Side-chain swaps in a minibinder against a bacterial ABM domain-containing protein

The target, an ABM domain-containing protein: MIVVAGNIFIPAEKRAACLEATATLQQATRDKEPGCLAYVFGADPCRDDVIAVYELWETPPDLAAHFLHPNYTNMRAKLGEMGITGADVKKYRVDAVAPVYNSDQIATVDF

The starting binder, 78 residues long: NSEEEIKEALKERIAEMISALRLLVKDLGVEELKKMFNEAAEKAKNAKDAEEMAEVIRQFYALFLLVMEEIKERRKSQ

The predicted pose of the binder on its target:
Amino acid sequence: MIVVAGNIFIPAEKRAACLEATATLQQATRDKEPGCLAYVFGADPCRDDVIAVYELWETPPDLAAHFLHPNYTNMRAKLGEMGITGADVKKYRVDAVAPVYNSDQIATVDF
Amino acid sequence: NSEEEIKEALKERIAEMISALRLLVKDLGVEELKKMFNEAAEKAKNAKDAEEMAEVIRQFYALFLLVMEEIKERRKSQ
Repeated sequence: MIVVAGNIFIPAEKRAACLEATATLQQATRDKEPGCLAYVFGADPCRDDVIAVYELWETPPDLAAHFLHPNYTNMRAKLGEMGITGADVKKYRVDAVAPVYNSDQIATVDF
Repeated sequence: NSEEEIKEALKERIAEMISALRLLVKDLGVEELKKMFNEAAEKAKNAKDAEEMAEVIRQFYALFLLVMEEIKERRKSQ
């Protein structure tokens, strides 16, 4: 399981159009790509020049297939066309997953 | 815009495709797909102009489509 998460930077006046222009590609990634468990590029409510990125992939091969998929190449092309200025997006190898709230509805750091 | 900028972009895409396909063909363990990867990777090593690089990318994309069919078949059998 791999989490891909971080920030994409864009002039504030271009962000809304960028998110609108990529919505269909985001939906297609979720619907068509094997092992895509989550895929969202969204507005940071506190920083108007930031697109927050969250992706969840079941396996490393599924993420590798994503990098070859037209949705990925078209998404990169569209983001560039819409005027992104940089990115700080990382991948995280997941070795454990647990709910934030335990069976007693208590928020814990325990797995 | 220059021919050199175009070739550099194609080289970067080829490197991305090699990295991803190498992992995928190793994971699947299908010998015919491994053979196709090795043949395309050798052609990539020798590609000198934008047209040769574009042909390598087309070969890698054809391999990717076969890889995706294999992945889909394995998911049906789960």

The site is the target's largely helical stretch from Glu58 to Arg76, plus a loop at Pro34. The binder's first helix lays Met17, Ala20, Leu21, Leu23 and Leu24 across a nonpolar patch formed by target Pro61, Ala64, Ala65 and Leu68. Its third helix adds hydrophobic contacts through Tyr61, Phe64 and Met68, and both helices also make polar contacts.

Every structure and outcome here is predicted; nothing has been measured. Each variant is made from the best design so far, the parent, and compared with it.

What happens with the swaps Arg13→Tyr in the first helix and Arg75→Gln in the third? Predicted affinity decreases sharply. In the parent, Arg13 hydrogen-bonds to the backbone of target Phe67, while Arg75 rests on target Pro34 and forms salt bridges with Glu58 and Asp62. The variant has no reliable placement, and either swap could be responsible.

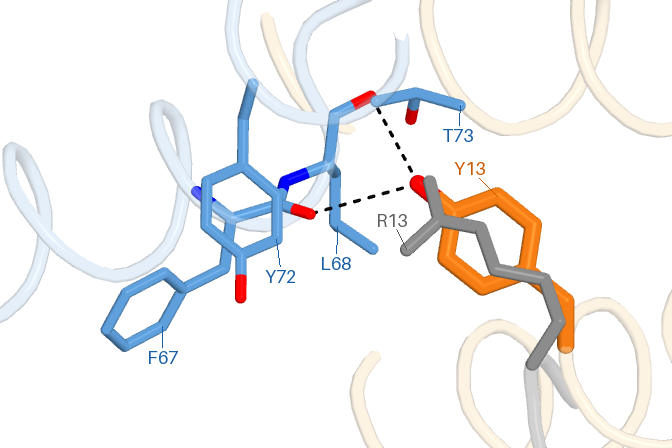
Arg13→Tyr near Phe67 and Leu68, with the old side chain gray, the new one orange and target residues blue. In every panel, a dashed line is a polar contact in that particular model; the description keeps to bonds found in a majority of the models.

How about Asp27→Tyr, in the first helix? The modelled interface improves, and this variant becomes the parent. Both side chains touch target Pro61, but an aromatic ring probably suits proline's nonpolar ring better than a carboxylate does.

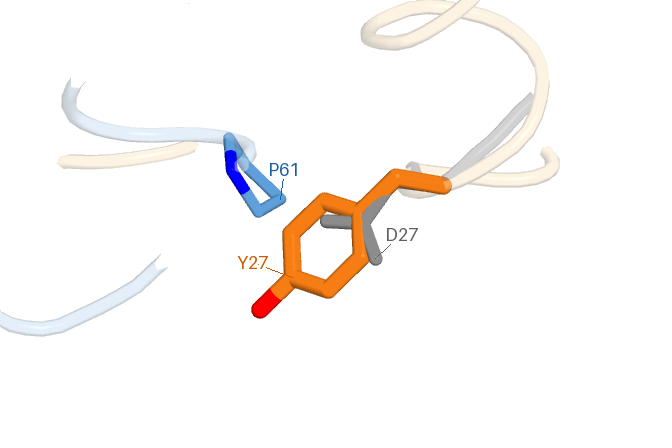
Asp27→Tyr beside target Pro61.

What follows from Tyr27→Phe with Arg75→Ser? The variant comes out far behind in the prediction. Phe27 still lies against target Pro61, whereas Ser75 makes no lasting contact. The lost salt bridges are the likelier cause, though neither swap is tested alone.

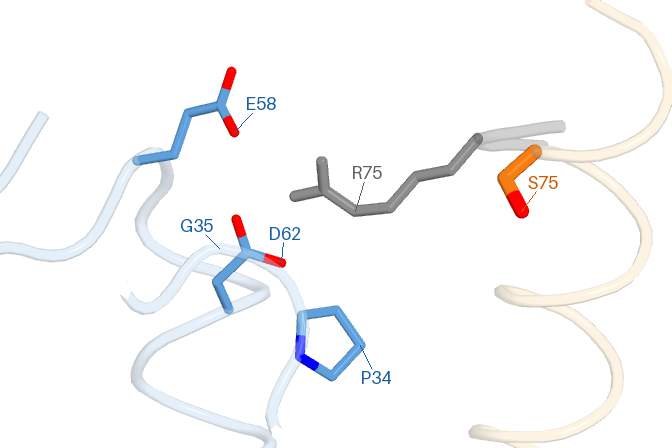
Arg75→Ser near target Pro34, Glu58 and Asp62.

Do Glu51→Lys and Ser77→Ala, both in the third helix, make a difference? Predicted affinity is essentially unchanged, so the parent stays. Neither position engages the target steadily, before or after.

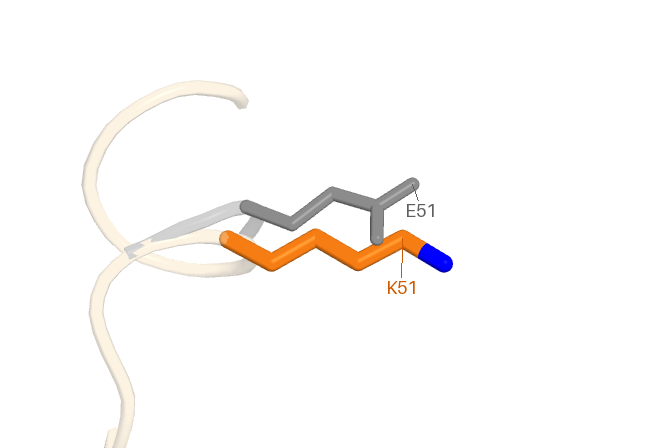
Glu51→Lys, with no target residue close enough to show.

Where do Leu24→Val and Arg75→Tyr lead? They give a much poorer predicted binder, with no dependable binding position. The parent's Leu24 nestles among target Pro61, Ala64 and Ala65. Valine may be too short there, and tyrosine cannot supply arginine's positive charge.

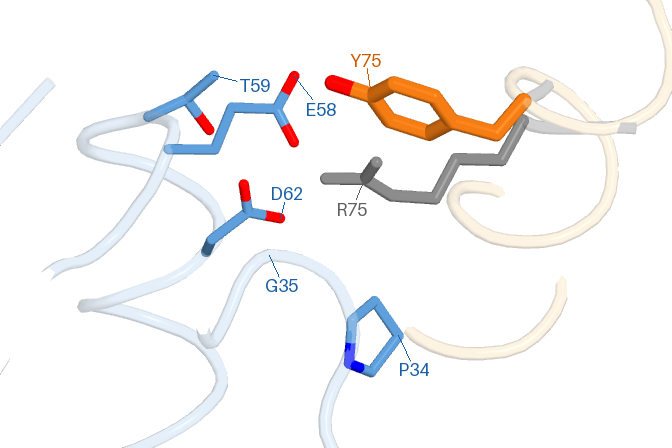
Arg75→Tyr laid onto the parent's pose, near target Pro34, Glu58 and Asp62.

And Leu24→Phe alone? The modelled interface deteriorates severely, and the binder cannot be placed with confidence. Phenylalanine is still hydrophobic, so the space by target Pro61, Ala64 and Ala65 seems sensitive to size and shape.

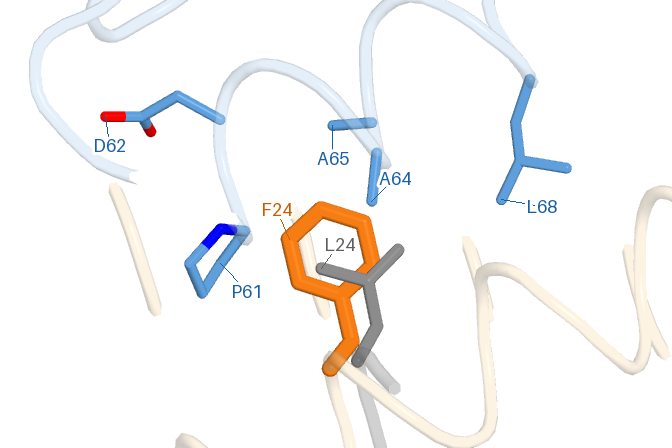
Leu24→Phe among target Pro61, Ala64, Ala65 and Leu68.

What of Leu24→Gly, Tyr27→Met and Arg75→Ala together? This is expected to be a far weaker binder, and its position is uncertain. It gives up the leucine on the nonpolar patch, the ring against target Pro61 and the arginine's salt bridges, so blame cannot be apportioned.

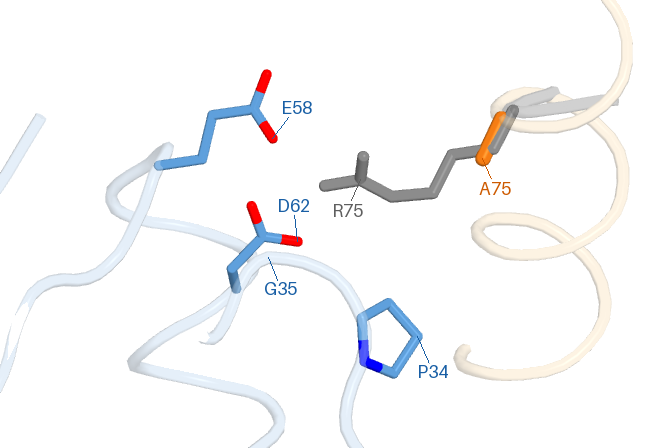
Arg75→Ala laid onto the parent's pose, near target Pro34, Glu58 and Asp62.

How do Glu16→Asp and Arg75→Glu fare? Predicted affinity decreases steeply, and no trustworthy complex emerges. The first swap shortens the first-helix side chain that pairs with target Arg76. The second puts a negative charge where target Glu58 and Asp62 would presumably repel it.

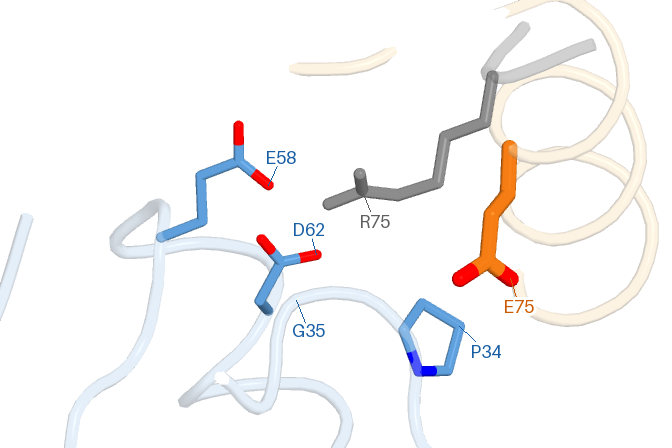
Arg75→Glu near target Glu58 and Asp62.

What would you expect from Lys11→Arg with Ile71→Tyr? The variant comes out ahead in the prediction, and both swaps are kept. Position 11, in the first helix, stays clear of the target. In the third helix, Ile71 only grazes target Pro34, whereas Tyr71 hydrogen-bonds to Thr59 and Asp62 and leans on Pro61. Binder Met68 also gains contact with target Ala65. Tyrosine's reach and hydroxyl plausibly help, although its effect is not isolated.

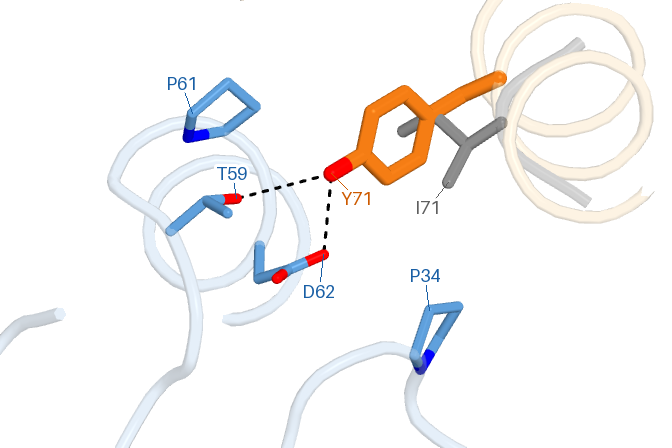
Ile71→Tyr with target Pro34, Thr59, Pro61 and Asp62.

What about Lys35→Arg, Ala40→Gly and Ala41→Val, in the second helix? The result is a better predicted binder, and all three carry forward. None of these positions has a steady target contact in either design, so the contacts leave the gain unexplained.

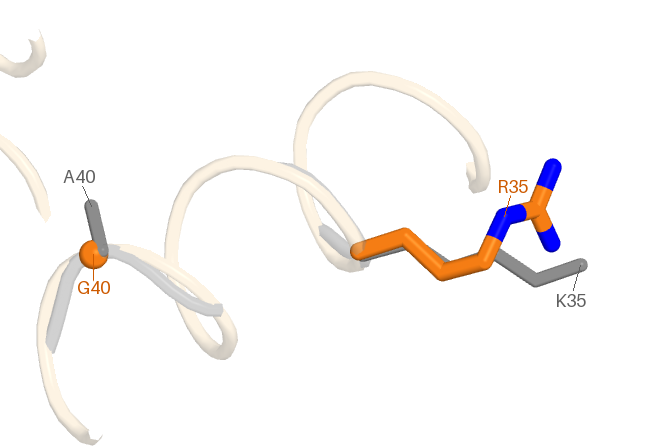
Lys35→Arg and Ala40→Gly, with no target residue close enough to show.

How does the interface respond to Arg13→Gln, Met17→Ser and Lys72→Glu? In the model, it deteriorates greatly. The parent's residues touch the target's Phe67 backbone, Leu68 and Pro34, respectively, and their replacements all let go. Binder Ala20, Tyr61 and Phe64 also lose contact with target Ala64, Pro70 and Ala65, in that order. Although binder Tyr71 picks up Ala65, the pattern suggests a broad loosening.

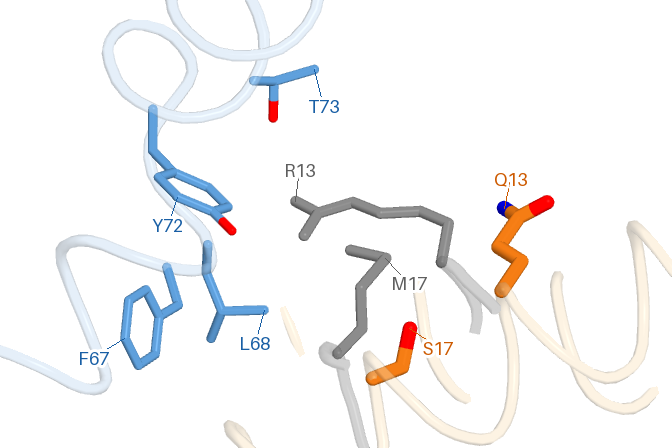
Arg13→Gln and Met17→Ser near target Phe67 and Leu68.

What if Arg13→Phe comes with Leu24→Met? The variant falls far behind in the prediction, without a convincing placement. Phenylalanine's side chain cannot hydrogen-bond to target Phe67, and flexible methionine may fill leucine's place less snugly.

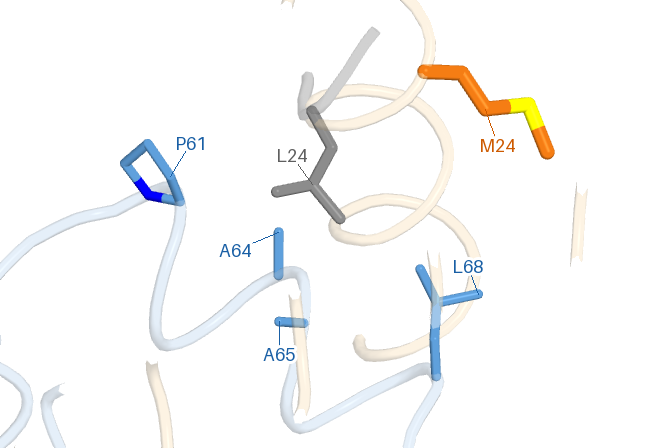
Leu24→Met laid onto the parent's pose, near target Pro61, Ala64 and Ala65.

And Leu24→Gln with Lys72→Arg? A much weaker binder is expected, and the model cannot settle where it sits. Arginine preserves the charge beside target Pro34, so suspicion falls more on the polar glutamine facing the nonpolar patch.

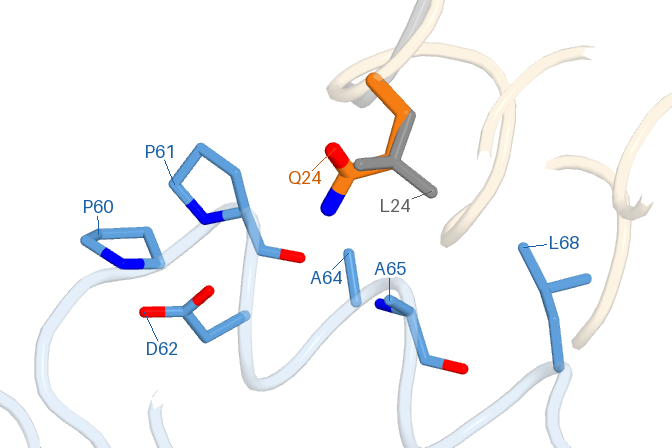
Leu24→Gln laid onto the parent's pose, near target Pro61, Ala64 and Ala65.

What comes of Arg13→Thr, Ala20→Phe and Tyr71→Met? Predicted affinity decreases greatly, leaving no reliable arrangement to inspect. Threonine may not reach target Phe67, phenylalanine may crowd Ala64 and Leu68, and methionine lacks tyrosine's hydroxyl for Thr59 and Asp62. Any of these could matter.

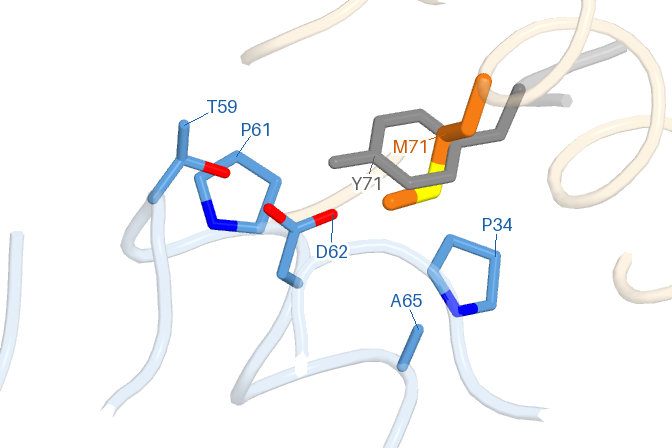
Tyr71→Met near target Thr59, Pro61 and Asp62.

Does Leu23→Ile, in the first helix, change anything? It comes out about level in the prediction and is not kept. Isoleucine retains target Pro61 and Ala64 but loses Pro60, suggesting that this contact is dispensable.

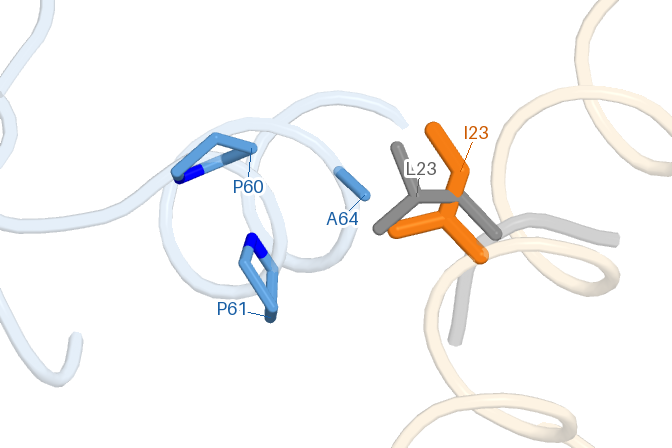
Leu23→Ile beside target Pro60, Pro61 and Ala64.

What does Glu16→Asp do on its own? It makes a far poorer predicted binder. Aspartate keeps the salt bridge with target Arg76 but loses the hydrogen bond that the parent's glutamate makes to target Tyr72. The charge is the same, so the extra carbon's reach appears to matter.

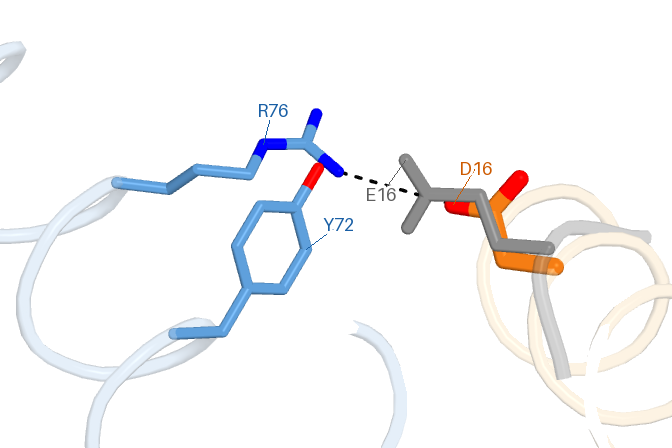
Glu16→Asp with target Tyr72 and Arg76.

How about Leu23→Val with Lys26→Asp? Predicted affinity increases, making this variant the parent. Valine, like isoleucine, keeps target Pro61 and Ala64 and gives up Pro60, while nearby binder position 26 has no steady contact either way. The contacts reveal neither why the pair helps nor which swap is responsible.

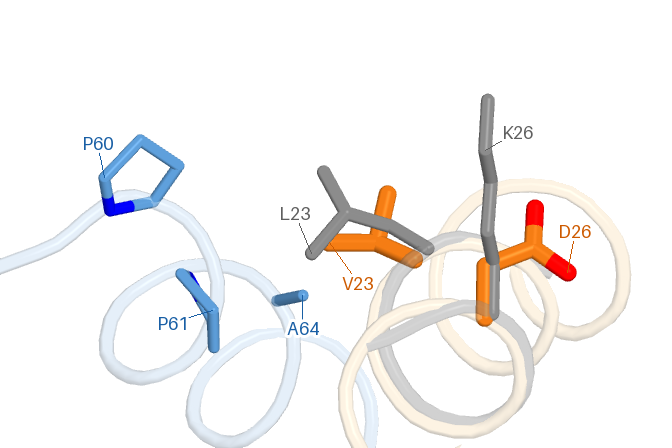
Leu23→Val and Lys26→Asp, with target Pro60, Pro61 and Ala64.

How does Leu24→Phe behave in this parent? It comes out far behind in the prediction again. This time the ring is seen against target Pro61, Ala64 and Ala65, and also Leu68, but binder Lys72 loses target Pro34. The extra bulk may disturb how the helices sit, despite the added contact.

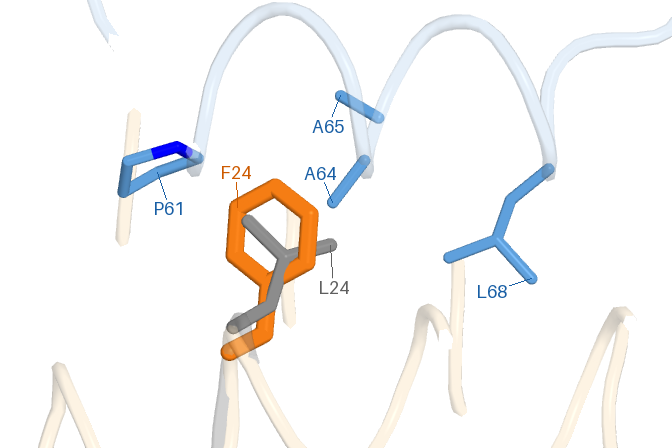
Leu24→Phe with target Pro61, Ala64, Ala65 and Leu68.

The best design overall carries Lys11→Arg, Leu23→Val, Lys26→Asp, Asp27→Tyr, Lys35→Arg, Ala40→Gly, Ala41→Val and Ile71→Tyr. Its interface is confidently modelled, and it is expected to be a much stronger binder than the starting design.

Its sequence: NSEEEIKEALRERIAEMISALRVLVDYLGVEELKRMFNEGVEKAKNAKDAEEMAEVIRQFYALFLLVMEEYKERRKSQ

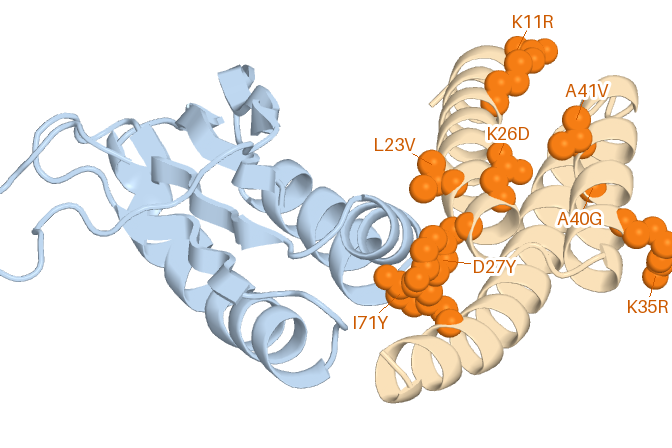
The final complex, with the target pale blue, the binder pale orange and side chains that differ from the start as orange spheres.

So what does this target want from a binder? The predictions favor a closely fitted hydrophobic face over its Pro61, Ala64, Ala65 and Leu68. On the binder, that means leucine at 24, a branched aliphatic residue such as valine at 23, and tyrosine rather than aspartate at 27, alongside the retained Met17, Ala20, Leu21, Phe64 and Met68. Around that face, they favor long polar side chains: Arg13 for the target's Phe67 backbone, Glu16 for its Tyr72 and Arg76, Tyr71 for its Thr59 and Asp62, and Arg75 for its Glu58 and Asp62.

The clearest things to avoid are phenylalanine at 24 and aspartate at 16, each enough alone to lower predicted affinity sharply. Every variant that replaces Arg13, Leu24 or Arg75 also falls far behind in the prediction, although the arginines are only ever swapped together with other residues.